The target is a CHRD domain-containing protein from Betaproteobacteria, possibly one domain of a longer chain, and its site poses a problem of mixed chemistry. Three histidines lie on strands beside aliphatic side chains, flanked by loops rich in proline and glycine. A binder has to cover nonpolar surface while accommodating the polar groups of histidine rings and loop backbone.

Target sequence: MYVDRISRQAWLPLGAALIFAISAVGSYSSIAAAADIKVTLAGDQEVPPVKSGGTGTGMITIGADKSVSGSVTTTGILGTAAHIHEGAIATNGPVIIPLTKTGDTYAVSAGAKLTDAQFASFQAGKLYVNVHTTANPGGEMRAQLKP

Starting binder, a 94-residue helical minibinder: QSEDERLERLVIAALKKYMPPASAEKSMYISSMYNFFRELGLEVSAKEIERMAAEFFEEMKREHPGKDISEISAEEMNKGYAEFMKRMVRKYRQ

Computed backbone of the complex, before any changes:
Amino acid sequence: MYVDRISRQAWLPLGAALIFAISAVGSYSSIAAAADIKVTLAGDQEVPPVKSGGTGTGMITIGADKSVSGSVTTTGILGTAAHIHEGAIATNGPVIIPLTKTGDTYAVSAGAKLTDAQFASFQAGKLYVNVHTTANPGGEMRAQLKP
Amino acid sequence: QSEDERLERLVIAALKKYMPPASAEKSMYISSMYNFFRELGLEVSAKEIERMAAEFFEEMKREHPGKDISEISAEEMNKGYAEFMKRMVRKYRQ
Repeated sequence: MYVDRISRQAWLPLGAALIFAISAVGSYSSIAAAADIKVTLAGDQEVPPVKSGGTGTGMITIGADKSVSGSVTTTGILGTAAHIHEGAIATNGPVIIPLTKTGDTYAVSAGAKLTDAQFASFQAGKLYVNVHTTANPGGEMRAQLKP
Repeated sequence: QSEDERLERLVIAALKKYMPPASAEKSMYISSMYNFFRELGLEVSAKEIERMAAEFFEEMKREHPGKDISEISAEEMNKGYAEFMKRMVRKYRQ
């Protein structure tokens, strides 16, 4: 009695590989996905460090399309301006994006976008936000924008 | 190389590093100017930096009559900034 109809499970590996490959492509695409970055600004993050009497908190959002939005709010200081800069931890770097001051809240300007080079800097942890004061024109308090 | 030639190269590098985006926002220039002089090791007070930014904007307005700052091209703003900052280095070096 010959039973040549043994169940074959081998055809499923090809279908599973296709599903896995699609999922893997989706996962790699999401590596550049939006990041909501909670920031706590501190004077000891400035270069050189600043003894600040205040605090700063907020959220900056960087989208996969390189869009930038969000705000920071300060307490206990009289800020004059806030910006996003290029710069690694313990370095200073150029200002790249202004924030708009309303009272103690500094919001990213509408339509702000990073260049490709600046987005690569973000992914490398080389962007920071800071708030400036009259006494500290280079910055009073700072936080890195960690992806 | 002489000290003047070394300073000139440092000034060119600092201009490249701290060139602000062309803007009508004085605060971006104040931040950039402060970091520029700090990079060069030249002592310039926060009050002097604020005055210097105001002077730069007034010079650009004078050189471009009939235009608001926002109407001056990025190329013209960047060129004017570089020339202005070179003069400021000579002033604060002395």

All structures here are models, and every binding outcome is a prediction drawn from them rather than a measurement. Each design adds mutations to the parent sequence, the best binder so far. Mutated residues always belong to the binder.

## Design 1

What comes of glutamate in place of Asp4 and threonine in place of Ser31?

Result: The pair is computed to be favorable and becomes the parent sequence. Ser31, on helix 2, only grazes the target. Thr31 packs against target His83, Val95 and His132, and hydrogen-bonds to His132 and the Pro137 backbone. Its extra methyl plausibly fills space and steadies the hydroxyl. Position 4 makes no lasting contact, so threonine is the likelier contributor, although binder Pro21 loses its packing on target Val95.

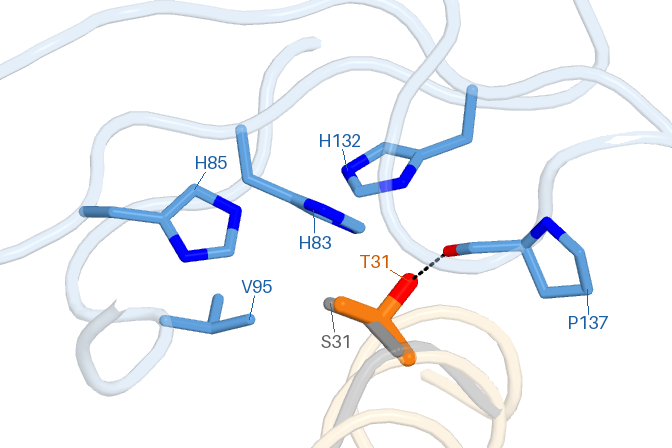
Threonine (orange) in place of Ser31 (gray), with target His83, His85, Val95, His132 and Pro137 in blue. Each close-up shows one of several predicted models, with close polar atoms joined by dashes; only those that persist from model to model count as bonds in the text.

## Design 2

How does the binder fare with aspartate in place of Ser27 and tyrosine in place of Glu50?

Result: It is far inferior by the score. No reliable pose emerges. In the parent sequence, Ser27 hydrogen-bonds to target His83, while Glu50, on helix 3, skims target Thr134. A carboxylate may fit poorly where the small hydroxyl sits, but either mutation could be responsible.

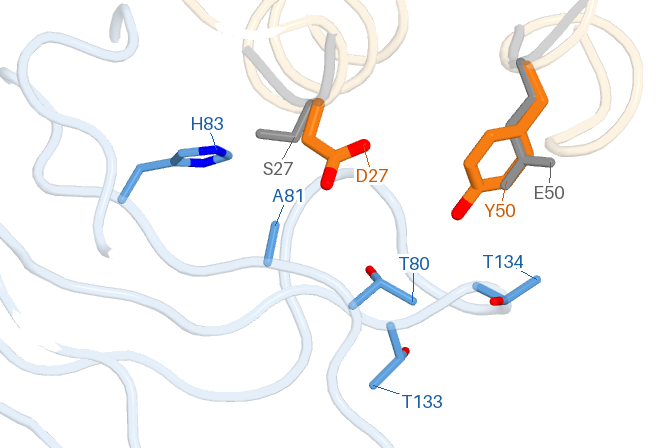
Asp27 and Tyr50, overlaid on the parent pose, near target Ala81, His83 and Thr134.

## Design 3

What about phenylalanine in place of Thr31 and serine in place of Tyr34?

Result: This is computed to be strongly unfavorable. The binder cannot be placed with confidence. Phenylalanine cannot supply threonine's hydrogen bonds, and serine lacks the ring that Tyr34 lays over target Pro137 and Gly138.

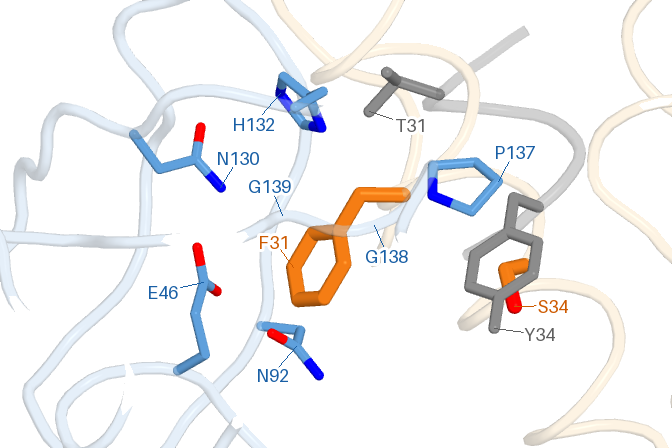
Phe31 and Ser34, overlaid on the parent pose, near target His132, Pro137 and Gly138.

## Design 4

What follows from leucine in place of Tyr18 and histidine in place of Arg38?

Result: The score marks this design as far inferior. Its pose is uncertain. Tyr18, on helix 1, had rested on target Gly93, while Arg38 had bonded to the backbone of target Val47 and leaned on Pro48. Leucine may cover a flat glycine less well than a ring does.

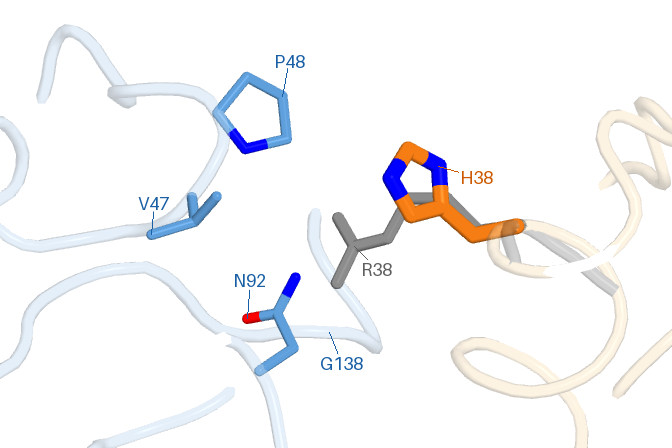
Histidine in place of Arg38, overlaid on the parent pose, near target Val47 and Pro48.

## Design 5

And valine in place of Lys17, with tryptophan in place of Ser32?

Result: The combination is computed to be very unfavorable. No dependable complex forms in the model. Lys17 had brushed target Asn92 and Pro94, and Ser32 target Val95. Such light contacts explain little, though the large indole may lack room.

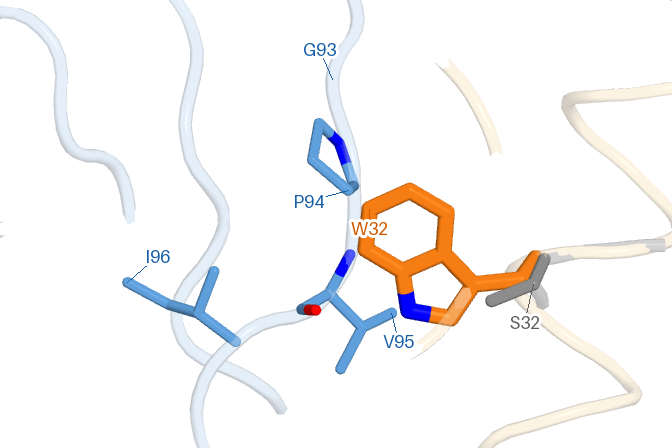
Tryptophan in place of Ser32, overlaid on the parent pose, near target Pro94, Val95 and Ile96.

## Design 6

What comes of arginine in place of Lys16 and glutamine in place of Arg38?

Result: This design is superior by the score, and both mutations carry forward. Gln38 gives up arginine's contacts with target Val47 and Pro48, and neither residue at 16 holds steady contact. The contacts do not explain the gain, but Arg38's interactions appear dispensable, which casts suspicion on the loss of Tyr18 in design 4.

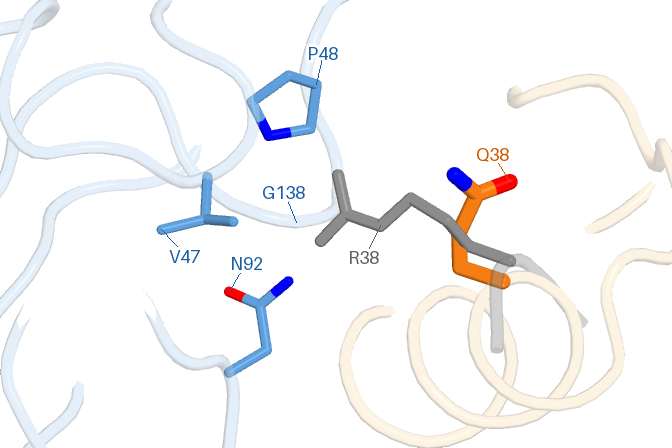
Glutamine in place of Arg38, with target Val47, Pro48, Asn92 and Gly138.

## Design 7

How do aspartate in place of Tyr18 and asparagine in place of Ser27 fare?

Result: Together they are computed to be highly unfavorable. The pose becomes unreliable. In the current parent sequence, Tyr18 packs on target Asn92 and Gly93 and bonds to the Asn92 backbone, a reach aspartate probably lacks. Asparagine can hydrogen-bond, but may not match serine's geometry at target His83.

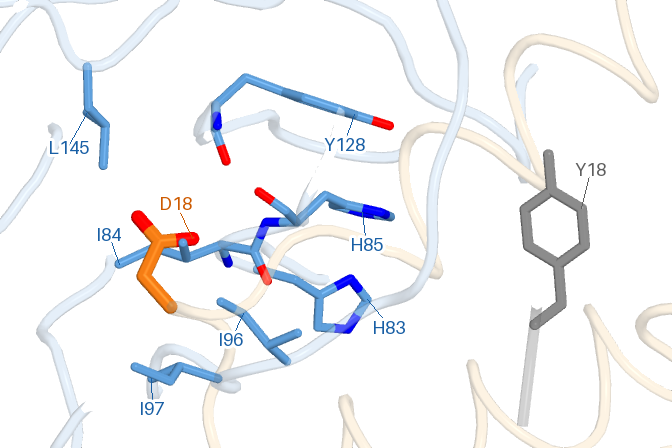
Aspartate in place of Tyr18, overlaid on the parent pose, with target His83, His85, Ile96 and Ile97.

## Design 8

What about serine in place of Tyr18 and valine in place of Ile30?

Result: By the score, this is greatly inferior. The model finds no convincing placement. Ile30 had only grazed target Pro137, so losing the tyrosine ring seems the likelier cause. A hydroxyl on so short a side chain is a poor substitute.

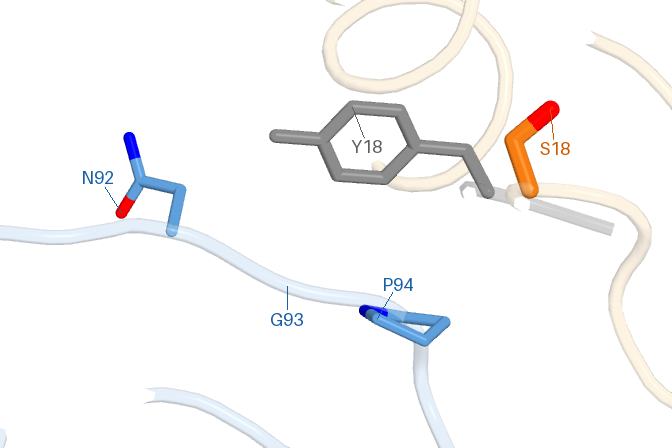
Serine in place of Tyr18, with target Asn92, Gly93 and Pro94.

## Design 9

What follows from isoleucine in place of Thr31 and leucine in place of Asn35?

Result: The pair is computed to be markedly unfavorable. Ile31 still packs on target His132, but loses both hydrogen bonds and the packing on His83 and Val95. Asn35 had skimmed target His85, Gly93 and Gly138; Leu35 meets Asn92. Binder Tyr18 trades target Asn92 packing for Pro94, Pro21 leaves target Ile96, and Ser27 loses its bond to target His83. Isoleucine branches like threonine, suggesting that branching without the hydroxyl is insufficient.

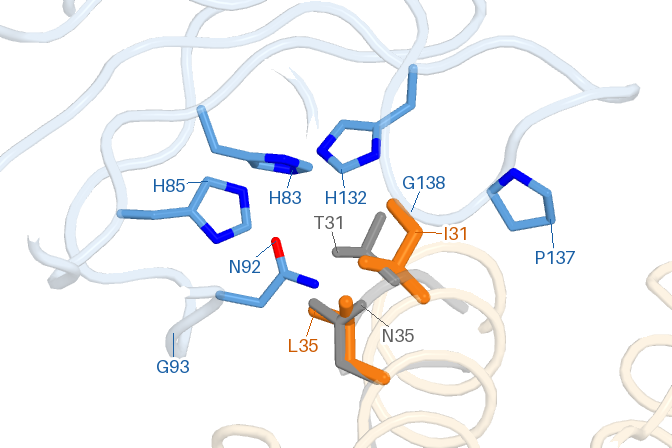
Ile31 and Leu35, with target His83, His85, Asn92, His132 and Pro137.

## Design 10

And glycine in place of Asn35, with lysine in place of Glu50?

Result: The design is far inferior by the score. Its pose is unresolved. Both original residues touch the target only lightly, so contacts say little. Glycine could loosen helix 2, and lysine reverses the charge near target Thr134.

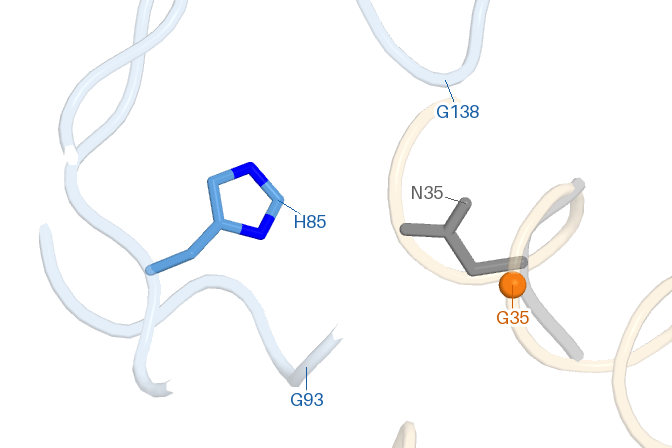
Glycine in place of Asn35, overlaid on the parent pose, near target His85, Gly93 and Gly138.

## Design 11

How do leucine in place of Thr31 and threonine in place of Tyr34 fare?

Result: They are computed to be strongly unfavorable. No trustworthy pose remains. As in design 3, the hydroxyl beside target His132 and the ring over target Pro137 disappear together, so their contributions cannot be separated.

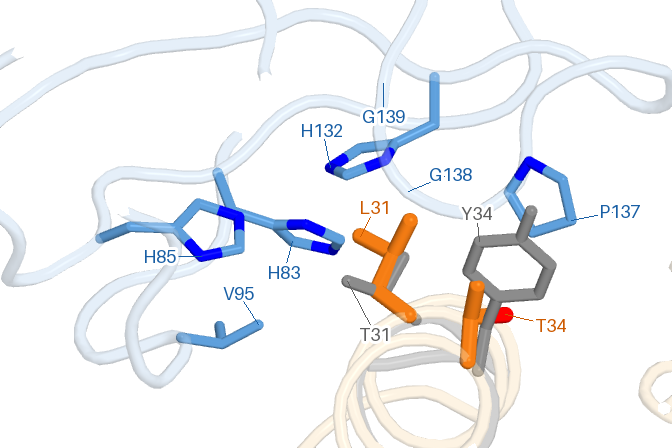
Leu31 and Thr34, overlaid on the parent pose, near target His83, His132, Pro137 and Gly138.

## Design 12

What comes of glutamine in place of Thr31 and tyrosine in place of Glu50?

Result: The score finds this much inferior. The binder's placement is doubtful. Glutamine is polar but may be too long to reproduce threonine's bonds to target His132 and Pro137. Tyr50, shared with design 2, could also be responsible.

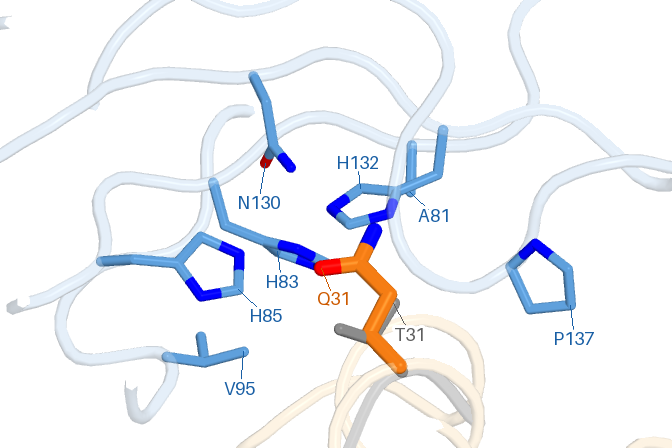
Glutamine in place of Thr31, overlaid on the parent pose, near target His83, His85, His132 and Pro137.

## Design 13

What about aspartate in place of Ser32 and arginine in place of Glu50?

Result: This pairing is computed to be very unfavorable. No clear pose is found. Aspartate brings charge toward nonpolar target Val95, and arginine reverses the charge near target Thr134. Either might disturb an otherwise light contact.

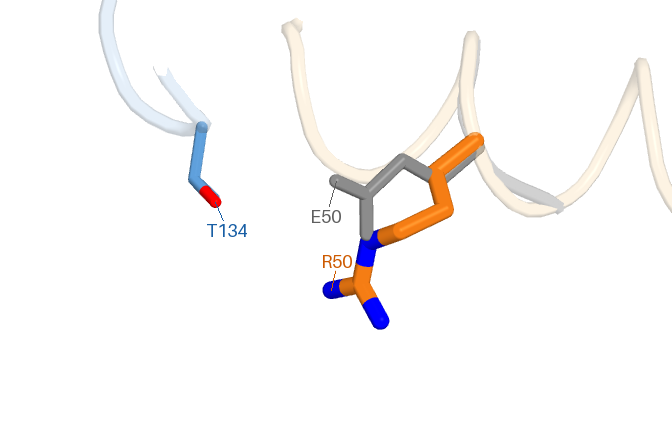
Arginine in place of Glu50, overlaid on the parent pose, near target Thr134.

## Design 14

And tyrosine in place of Lys17, with leucine in place of Ser27?

Result: These leave the design far inferior by the score. The modeled complex is unreliable. Leucine cannot make serine's hydrogen bond to target His83, and tyrosine may crowd target Asn92 and Pro94, which lysine only brushes.

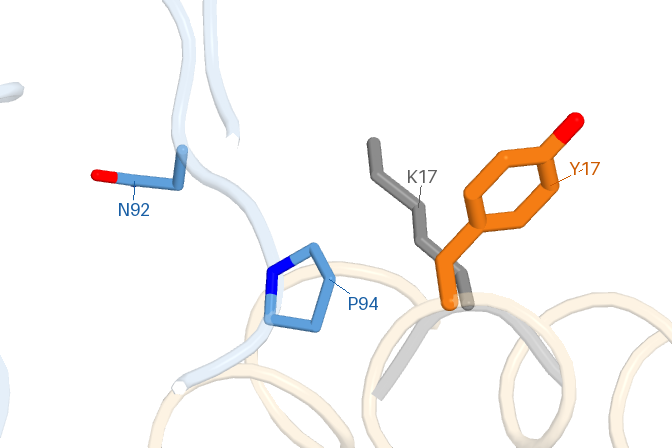
Tyrosine in place of Lys17, overlaid on the parent pose, near target Asn92 and Pro94.

## Design 15

What follows from methionine in place of Lys17 and glutamine in place of Ala46?

Result: The outcome is computed to be highly unfavorable. The pose cannot be established. Ala46, on helix 3, had packed against target Pro137, where a long polar side chain may fit badly. Methionine also removes the charge near target Asn92.

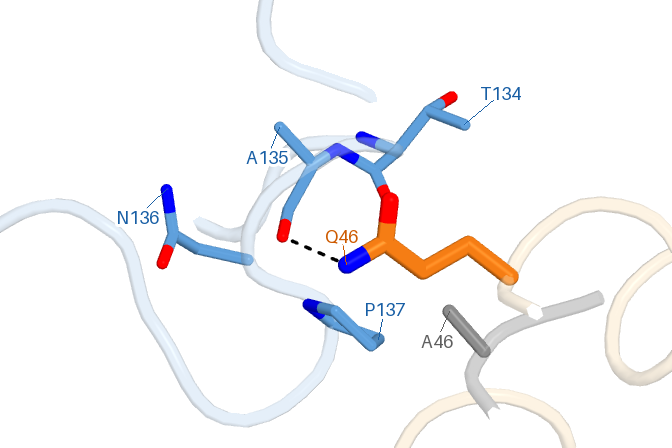
Glutamine in place of Ala46, with target Thr134, Ala135, Asn136 and Pro137.

## Design 16

How do aspartate in place of Glu8 and proline in place of Ala46 fare?

Result: The design is superior by the score and becomes the parent sequence. Pro46 keeps alanine's packing on target Pro137 and adds Ala135. A compact nonpolar ring plausibly suits this loop, and proline is often tolerated where a helix begins. Binder Lys17 gains a bond to the target's Asn92 backbone, while binder Pro21 and Glu25 gain packing on target Val95 and Pro98, respectively. Position 8 stays out of steady contact, though an indirect effect is possible.

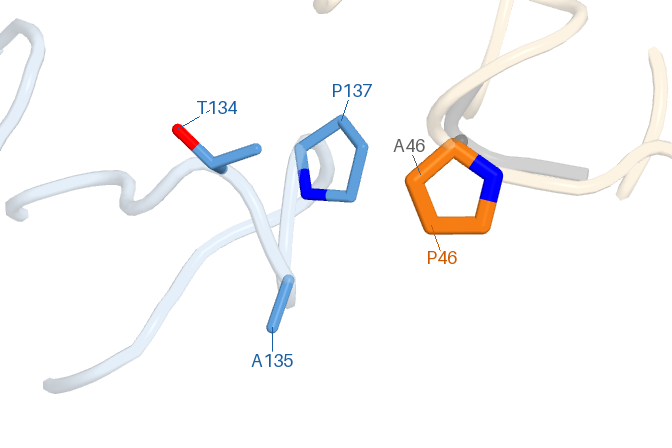
Proline in place of Ala46, with target Thr134, Ala135 and Pro137.

## Design 17

What comes of isoleucine in place of Glu50 and phenylalanine in place of Lys86?

Result: The two are computed to be strongly unfavorable. No credible pose is obtained. Glu50 had just skimmed target Thr134, and Lys86, on helix 4, had no lasting contact. The contacts leave this result unexplained.

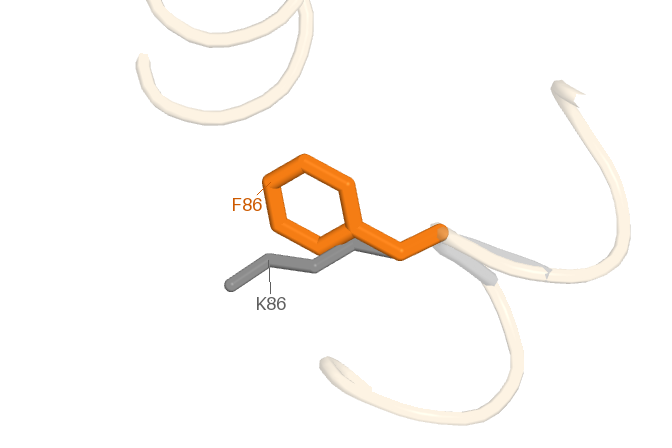
Phenylalanine in place of Lys86, overlaid on the parent pose, with no target residue nearby.

## Design 18

What about isoleucine in place of Phe36 and glutamate in place of Asn78?

Result: By the score, this design is far inferior. Neither position steadily touches the target before or after, yet binder Lys17 loses its bond to the target's Asn92 backbone. A shift in the binder's own packing is one possible explanation.

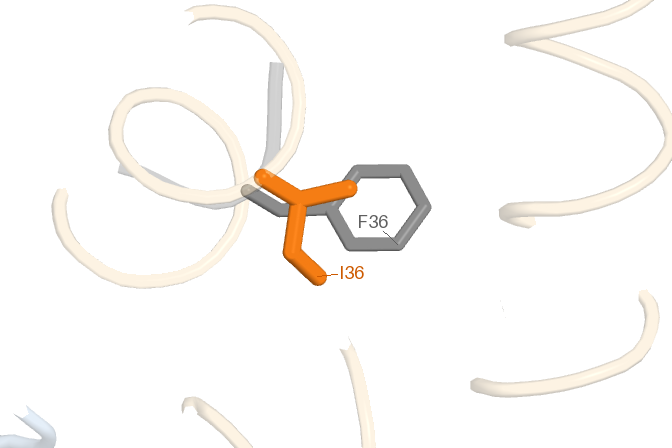
Isoleucine in place of Phe36, with no target residue nearby.

## What this target wants from a binder

Design 16 is the best overall, far superior to the start by the score, with a confidently predicted interface. It carries Glu4, Asp8, Arg16, Thr31, Gln38 and Pro46.

Final sequence: QSEEERLDRLVIAALRKYMPPASAEKSMYITSMYNFFQELGLEVSPKEIERMAAEFFEEMKREHPGKDISEISAEEMNKGYAEFMKRMVRKYRQ

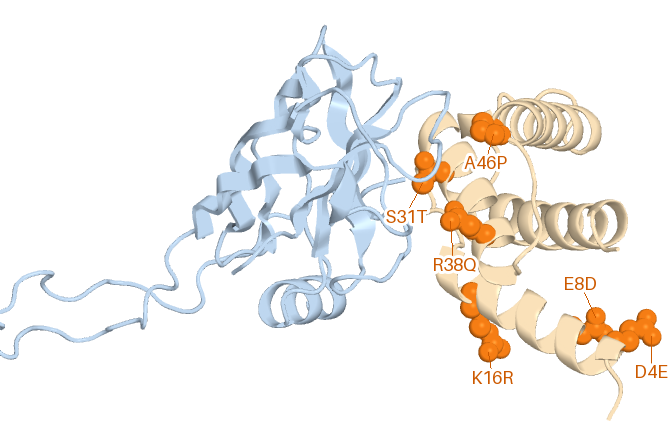
The final complex, with the target pale blue, the binder pale orange and the mutated side chains as orange spheres.

The predictions favor small hydroxyl side chains facing the histidines: binder Ser27 at target His83, and Thr31 at target His132 and the Pro137 backbone. They favor rings against the loops: binder Tyr18 on target Asn92 to Pro94, Tyr34 on target Pro137 and Gly138, and Pro46 on target Ala135 and Pro137. Binder Pro21, Glu25 and Met28 together cover target Val95 and Pro98, and Lys17 bonds to the target's Asn92 backbone. Position 38 needs no steady contact.

The predictions argue against larger or hydroxyl-free residues at 27 and 31, removing either tyrosine ring, and a long polar residue at 46. Designs altering Lys17, Ser32, Asn35 or Glu50 also all fare poorly. Because every mutation comes paired with another, these preferences remain inferences about individual positions.